# Editing a minibinder against a putative pre-16S rRNA nuclease

The surface covered by the binder ran from a loop near the target's N-terminus, across a stretch of strands, to the end of a helix bearing a tryptophan. It belonged to a putative pre-16S rRNA nuclease from Betaproteobacteria, and the 70-residue minibinder faced it with helices 1 and 3.

Target sequence: MLKPMALITPITAMAFDYGTRRVGVAVGNSVTKAGEPLKTIAAPNSDTLFKDIEQLLAEWQPNQLVVGHPTHPDGAPHEMTAKAIRFGNQLHGRFQLPVAWVDERYTSAVLEGDAQMRDNLDAHSATLILEQYFSELDTNLNTKAAD

Starting binder: PPTVAELFQMAKKEALTMTDDEIRELMRMLRDQLKKDITDIERRQIHQVLRMLEEVLKINARHRAIYGPQ

The predicted pose of the binder on its target:
């Protein structure tokens, strides 16, 4: 009968704008499709970073993680692409939550606009990643719902 | 009595399968929690799920207009 649109549980997603010195974090859900910036993690090492992430996961309990992977505007691989993929694999391995990747072309444009405003902009960039994920999810659901 | 954490998880897990009356009751319980001395994190959680539940009610109303009750 009808299986299609019954996402029985909303997708509650947490998105990450990965950088080597800072990681922006946002949270949102598939019903509102809106992202809320949570924080920018200024972590000097991997253990500190993942400890901070674990606390956010306990507080917000998302069922989906989203990682932006940077690309140049023409689609060429960015030097950070491999590191972002590795970060997403570490999230999956450590926390056993599904990880989706999103092309960061829109967030790259935001970061290029102001090199001096990095502290809170990383969390804002994570909201853009998350909202792009929901936009792509809607496209996939509409295609599937045609069944 | 349910805690904020329990209400937050109930909303996140069950919102799309609840009846409108159940949703309205959950929203009332969440709003009652806002009257209490709760943390900033709890307040943000409640507001996030209240916005989600309001949107579910709109989705359910549109669905009834297209397909009839249920």
């Amino acid at each position: 009968m009808l299986k299609p649109m019954a996402l029985i549980t909303p997708i509650t997603a947490m998105a990450f704008d990965y950088g080597t010195r800072r990681v922006g974090v946002a949270v949102g859900n598939s019903v509102t499709k809106a992202g809320e910036p949570l924080k920018t993690i200024a972590a000097p090492n991997s253990d500190t970073l993942f400890k901070d992430i674990e606390q956010l996961l306990a507080e917000w309990q998302p069922n989906q993680l989203v990682v932006g992977h940077p690309t140049h505007p023409d689609g060429a691989p960015h030097e950070m692409t491999a590191k972002a993929i590795r970060f997403g694999n570490q999230l999956h391995g450590r926390f056993q939550l599904p990880v989706a990747w999103v092309d960061e072309r829109y967030t790259s444009a935001v970061l290029e606009g102001d090199a001096q405003m990095r502290d809170n902009l990383d969390a804002h960039s994570a909201t853009l990643i998350l909202e792009q994920y929901f936009s792509e999810l809607d496209t996939n659901l509409n295609t599937k719902a045609a069944d | 009595p349910p805690t904020v954490a329990e209400l937050f998880q109930m909303a996140k897990k069950e919102a799309l399968t609840m009846t409108d009356d159940e949703i309205r009751e959950l929203m009332r319980m969440l709003r009652d929690q806002l009257k209490k001395d709760i943390t900033d994190i709890e307040r943000r959680q409640i507001h996030q799920v209240l916005r989600m539940l309001e949107e579910v009610l709109k989705i359910n109303a549109r669905h009834r207009a297209i397909y009839g009750p249920q």

All structures and binding outcomes here were predicted by computer rather than measured. Each trial was compared with the parent sequence, meaning the best design up to that point.

## Trial 1: p.Thr17Ile + p.Met52Ile + p.Glu55Gln

Computed binding went down with p.Thr17Ile + p.Met52Ile + p.Glu55Gln. The binder's Thr17 had rested against target Ile8, its Met52 against target Pro10, Asn29 and Val31, and its Glu55 against that same valine. The variant could not be placed reliably, and no single edit could be blamed.

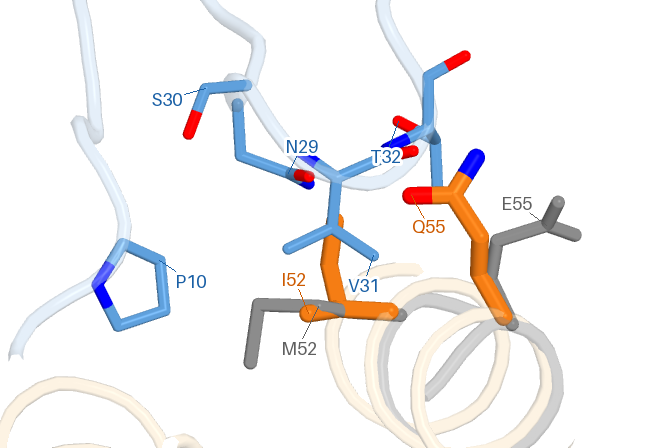
Edits p.Met52Ile + p.Glu55Gln are overlaid on the parent's pose, with old side chains gray, new ones orange, and target residues including Pro10, Asn29 and Val31 blue. Each close-up shows one of several predicted models, with close polar atoms joined by dashes; the description keeps to bonds found in a majority of the models.

## Trial 2: p.Ala15Ile

The edit p.Ala15Ile was predicted to be damaging. On binder helix 1, alanine had only grazed target Pro10, whereas isoleucine packed against it. The added contact did not explain the loss.

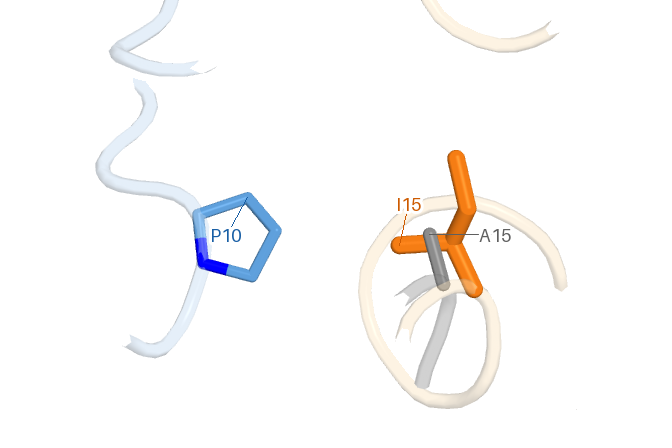
Edit p.Ala15Ile appears beside target Pro10.

## Trial 3: p.Arg44Thr + p.Arg51His + p.Met52Val

Predicted affinity decreased sharply with p.Arg44Thr + p.Arg51His + p.Met52Val. On binder helix 3, Arg44 had formed a salt bridge with target Glu36, hydrogen-bonded to the target's Pro37 backbone and leaned on its Trp60. Threonine lacked that reach and charge, but binder Met52 and the marginally engaged Arg51 changed too, and no dependable pose emerged.

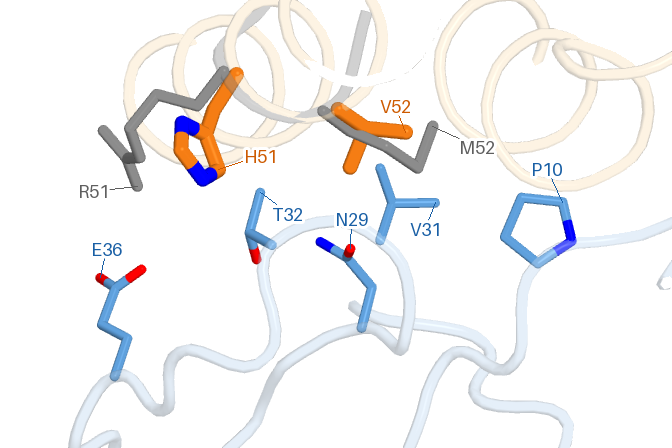
Edits p.Arg51His + p.Met52Val are overlaid on the parent's pose near target Pro10, Val31 and Glu36.

## Trial 4: p.Met52Ile

On its own, p.Met52Ile reduced predicted binding. The variant's placement was uncertain. Flexible, unbranched methionine probably fitted among target Pro10, Asn29 and Val31 in a way that branched isoleucine, though also hydrophobic, could not.

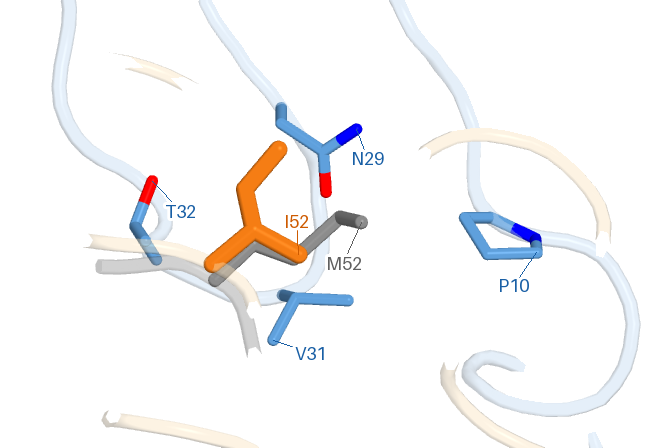
Edit p.Met52Ile is shown with target Pro10, Asn29, Val31 and Thr32.

## Trial 5: p.Arg51His + p.Met52Glu + p.Glu55Ile

The combination p.Arg51His + p.Met52Glu + p.Glu55Ile was predicted to be severely damaging. No trustworthy complex emerged. Glutamate at binder position 52 would have brought a charge against the nonpolar target residues Pro10 and Val31, a plausible cost that could not be separated from the other edits.

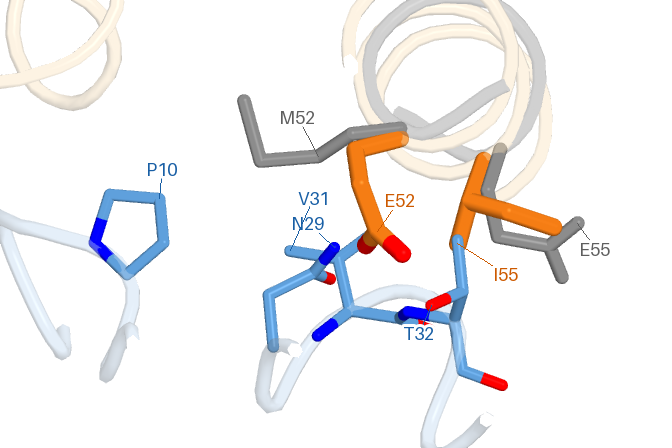
Edits p.Met52Glu + p.Glu55Ile are overlaid on the parent's pose near target Pro10, Asn29 and Val31.

## Trial 6: p.Glu55Pro

With p.Glu55Pro, computed binding went down steeply. The binder's Glu55 had lain against target Val31, and the variant found no convincing pose. Proline lacks the backbone amide hydrogen that a helix uses for bonding, so it probably distorted helix 3.

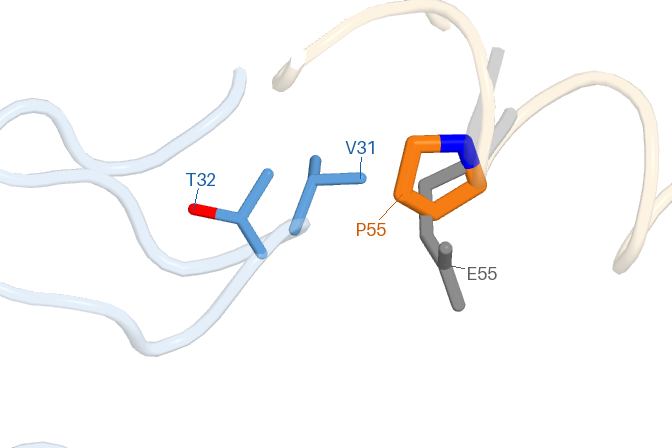
Edit p.Glu55Pro is overlaid on the parent's pose beside target Val31 and Thr32.

## Trial 7: p.Val56Asp

Predicted binding was greatly reduced by p.Val56Asp. On binder helix 3, Val56 had made a hydrophobic contact with target Val31. The variant could not be positioned with confidence, perhaps because aspartate would have had to shed water against a side chain offering no polar partner.

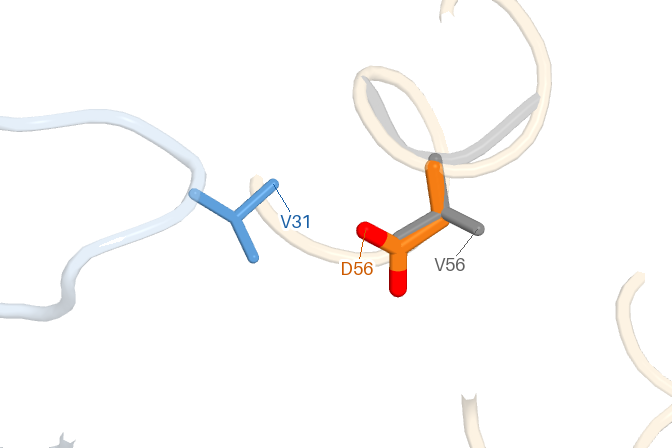
Edit p.Val56Asp is overlaid on the parent's pose next to target Val31.

## Trial 8: p.Phe8Tyr + p.Arg44Leu + p.Glu55Lys

A large decrease in predicted affinity followed p.Phe8Tyr + p.Arg44Leu + p.Glu55Lys. The binder's Phe8 and Arg44 had both touched target Trp60. Leucine could not reproduce the arginine's polar bonds, and lysine reversed the charge beside target Val31. Without a reliable pose or separate edits, the cause stayed open.

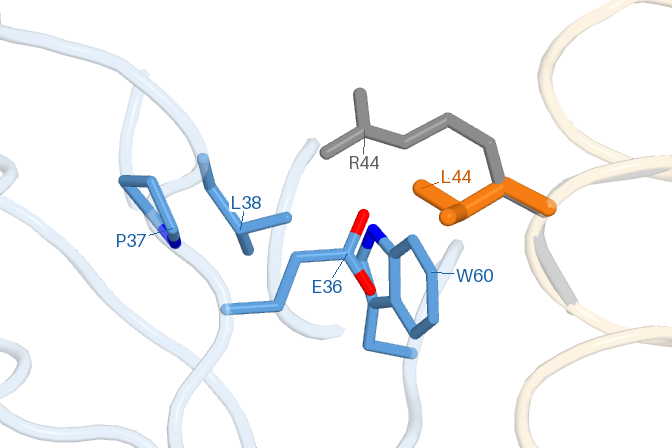
Edit p.Arg44Leu is overlaid on the parent's pose among target Glu36, Pro37, Leu38 and Trp60.

## Trial 9: p.Leu16Gln + p.Ile41Arg + p.Glu55Val

Together, p.Leu16Gln + p.Ile41Arg + p.Glu55Val sent computed binding far down. The binder's Leu16 had covered target Ile8 and Pro10, while its Ile41 had just brushed target Glu59. Polar glutamine may have suited that hydrophobic stretch of loop poorly, but it was one edit of three, and the binding arrangement was unresolved.

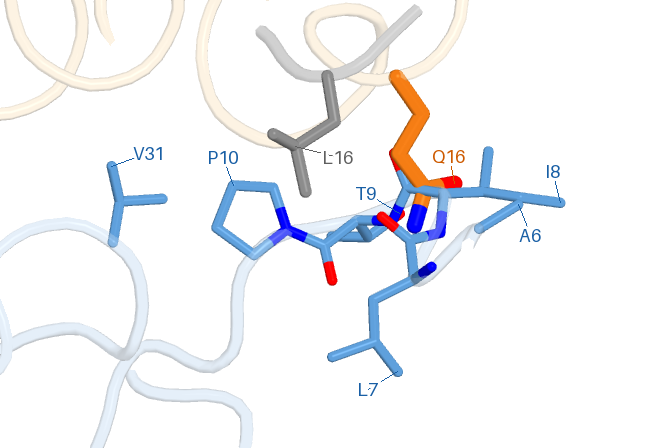
Edit p.Leu16Gln is overlaid on the parent's pose near target Ile8 and Pro10.

## Trial 10: p.Lys13Arg

Predicted binding was improved by p.Lys13Arg. From binder helix 1, lysine had skimmed target Ile8 and Thr9, and arginine skimmed target Thr9 and Pro10. Such faint contacts did not account for the gain. The edit was carried forward into the parent sequence.

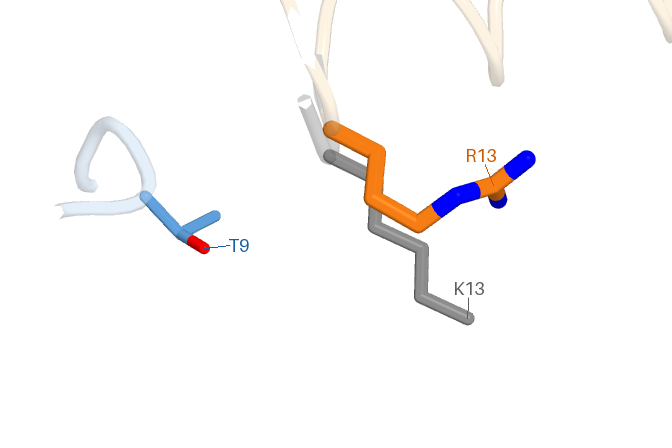
Edit p.Lys13Arg appears beside target Thr9.

## Trial 11: p.Phe8Tyr

The edit p.Phe8Tyr was predicted to be tolerated, with little change. On binder helix 1, tyrosine kept the ring contact with target Trp60 and added a hydrogen bond to its backbone. That bond may merely have replaced one to water. The parent sequence kept phenylalanine.

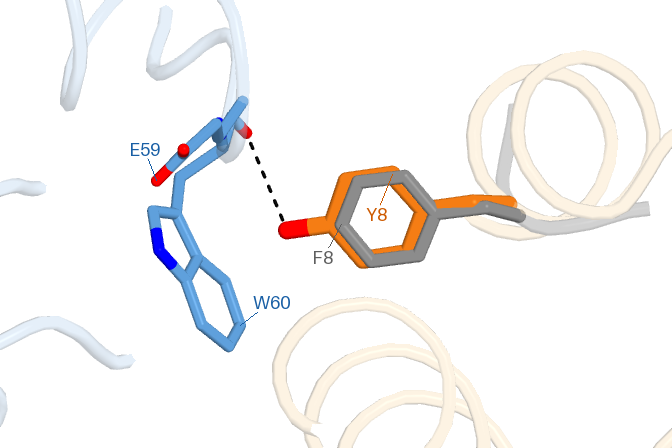
Edit p.Phe8Tyr is shown with target Glu59 and Trp60.

## Trial 12: p.Gln9Arg

Predicted binding was essentially unchanged by p.Gln9Arg. Glutamine on binder helix 1 had hydrogen-bonded to target Gln61, and arginine lay against that residue instead. The exchange appeared roughly even, and the parent sequence stayed as it was.

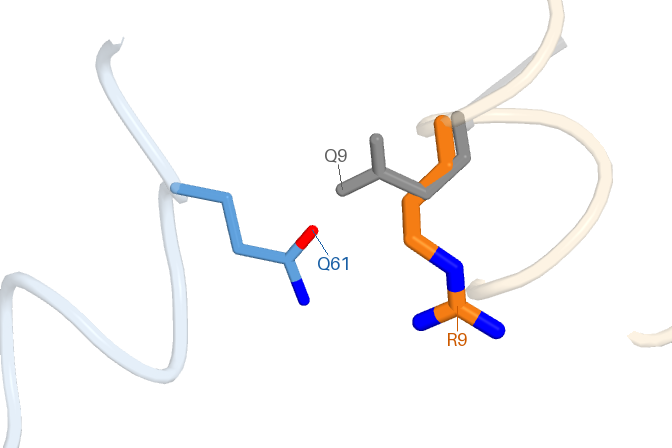
Edit p.Gln9Arg appears next to target Gln61.

## Trial 13: p.Gln45Met

With p.Gln45Met, predicted affinity decreased greatly. Glutamine on binder helix 3 had touched target Trp60 and hydrogen-bonded to the backbone of target Glu59. Methionine preserved the packing but lost the bond, suggesting that the polar amide mattered here.

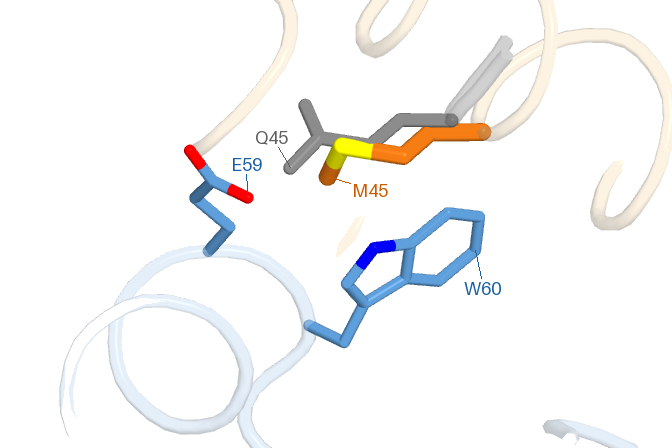
Edit p.Gln45Met is drawn with target Glu59 and Trp60.

## Trial 14: p.Thr17Gln

Computed binding went down after p.Thr17Gln. In the current parent sequence, Thr17 on helix 1 had no consistent target contact. The longer glutamine reached target Ala6, which left the decline unexplained.

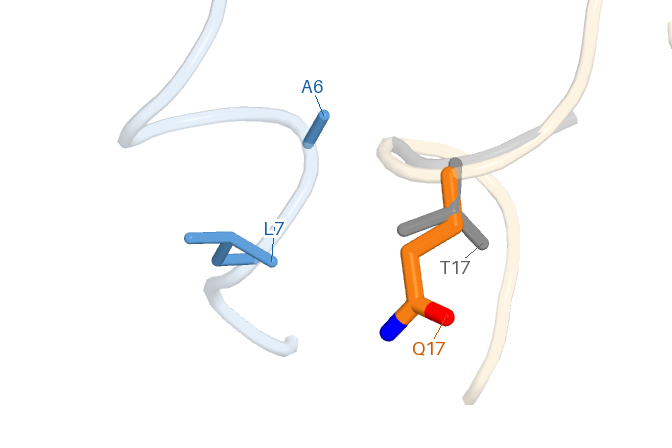
Edit p.Thr17Gln appears near target Ala6 and Leu7.

## Trial 15: p.Ala65Glu

The edit p.Ala65Glu was predicted to be highly damaging. Alanine, late in binder helix 3, had made no lasting contact with the target, and the variant could not be placed reliably. The contacts offered no explanation, although the new charge may have disturbed the binder itself.

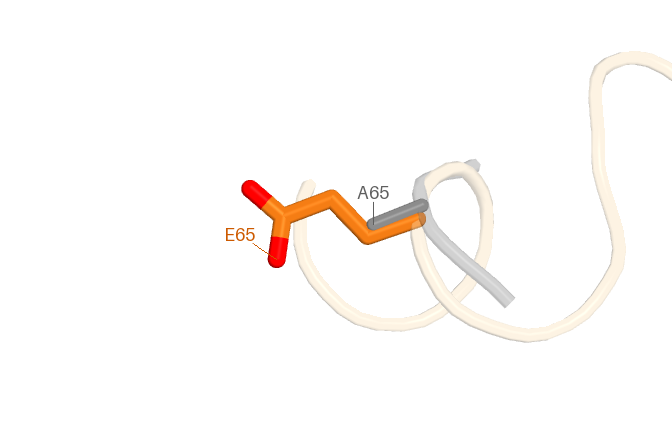
Edit p.Ala65Glu is overlaid on the parent's pose, with no target residue close enough to draw.

## Trial 16: p.Gln9Arg + p.Thr17Gln + p.Gln48Phe

Predicted affinity increased greatly with p.Gln9Arg + p.Thr17Gln + p.Gln48Phe. On binder helix 3, Gln48 had touched only target Trp60. Phenylalanine kept that contact and spread over the target's strand residues Thr12, Val27, Gly28 and Asn29, where glycine's lack of a side chain plausibly left room for a ring.

The binder's Arg9 rested on target Gln61, and its Gln17 grazed target Leu7, Ile8 and Thr9. Singly, these two edits had been predicted to be tolerated and damaging, respectively. That pointed toward the phenylalanine, but it was never tried alone, so the gain belonged to the combination. All three edits entered the parent sequence.

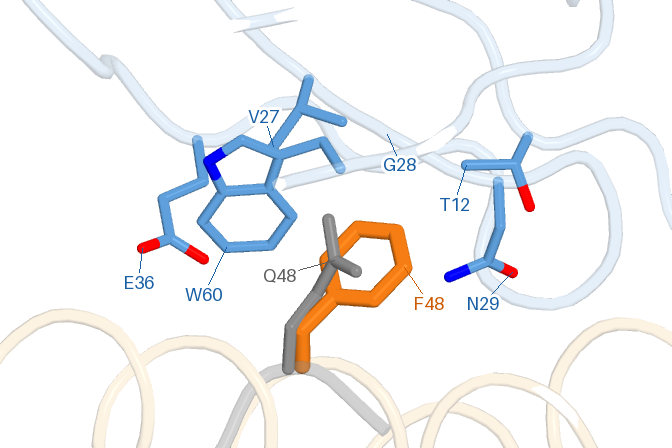
Edit p.Gln48Phe is shown with target Thr12, Val27, Gly28, Asn29, Glu36 and Trp60.

## Trial 17: p.Phe8Leu + p.Leu16Ala + p.Arg44Met

The set p.Phe8Leu + p.Leu16Ala + p.Arg44Met reduced predicted binding. The binder's Leu8 lost target Trp60, and its Ala16 kept target Ile8 but lost Pro10. Its Met44 held target Trp60 while giving up target Glu36, Pro37 and Leu38. New contacts from binder Ile59 and His63 to target Pro4 apparently did not offset the combined losses.

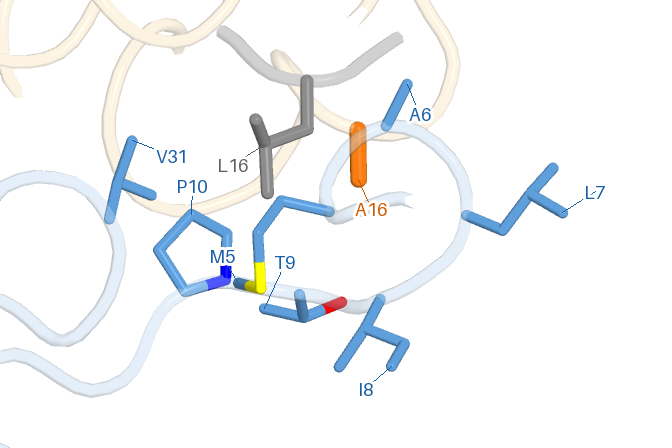
Edit p.Leu16Ala appears with target Met5 through Pro10, and Val31.

## Trial 18: p.Phe8Tyr + p.Ile41Leu + p.Tyr67Phe

Computed binding held about level with p.Phe8Tyr + p.Ile41Leu + p.Tyr67Phe. The binder's Tyr8 again bonded to the backbone of target Trp60, and its Leu41 touched that tryptophan while retaining target Glu59. Binder position 67 had no stable contact with either ring. These conservative edits were not carried forward.

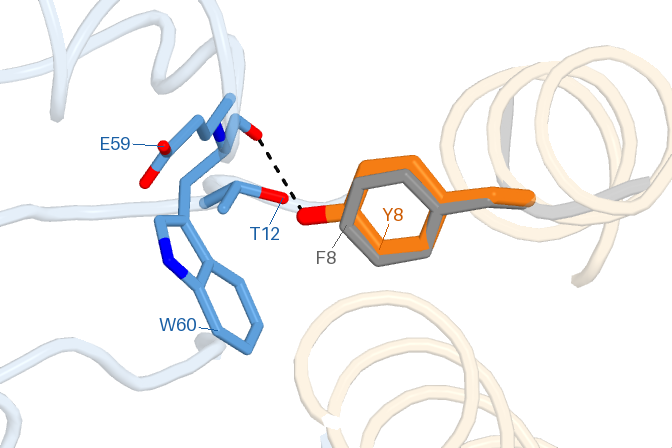
Edit p.Phe8Tyr is drawn with target Thr12, Glu59 and Trp60.

## Trial 19: p.Lys12Ser + p.Arg44Ile + p.Met52Val

Predicted affinity decreased with p.Lys12Ser + p.Arg44Ile + p.Met52Val. The binder's Lys12 had lain on target Thr12 and bonded to the backbones of target Trp60 and Gln61, whereas serine had only a backbone hydrogen bond with target Asn29. Binder Ile44 retained just target Trp60, and binder Val52 lost target Pro10. Elsewhere, binder Leu16 gained target Val31 and binder Phe48 lost target Thr12. Shorter side chains seemed collectively to cost reach.

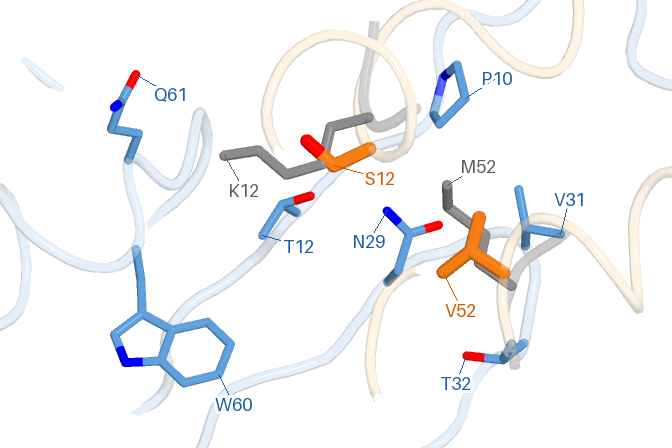
Edits p.Lys12Ser + p.Met52Val appear with target Pro10, Thr12, Asn29, Val31, Trp60 and Gln61.

## The final design: p.Gln9Arg + p.Lys13Arg + p.Thr17Gln + p.Gln48Phe

The best design overall came from trial 16, with predicted binding greatly improved over the start.

Final binder: PPTVAELFRMAKREALQMTDDEIRELMRMLRDQLKKDITDIERRQIHFVLRMLEEVLKINARHRAIYGPQ

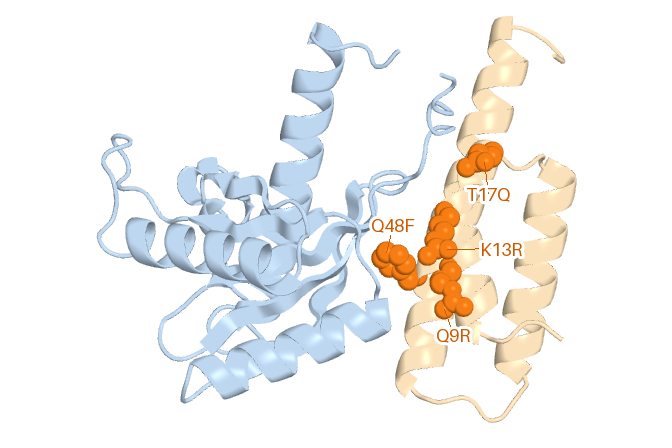
The whole final complex shows the target in pale blue and the binder in pale orange, with side chains that differ from the start as orange spheres.

## What the target wanted from a binder

The predictions favored a binder that surrounded target Trp60. On the binder, that meant phenylalanine at position 48 extending onto the target's strands, and phenylalanine or tyrosine at 8. Long polar side chains completed the arrangement: binder Lys12, Arg44 and Gln45 bonded to the target's backbone, while binder Arg44 and Arg51 formed salt bridges with target Glu36. Of these polar residues, only Gln45 was tested alone.

Along the target's loops, the predictions favored hydrophobic binder residues: Leu16 against target Ile8 and Pro10, unbranched Met52 across target Pro10, Asn29 and Val31, and Val56 against that same valine. At the binder's rim, arginine was preferred to lysine at 13, while position 9 accepted glutamine or arginine.

The binder edits to avoid, by these predictions, were a negative charge at 56 or 65, proline at 55, isoleucine at 15 or 52, and loss of the amide at 45. Every combination that removed Arg44 also lowered computed binding, so the predictions favored keeping it.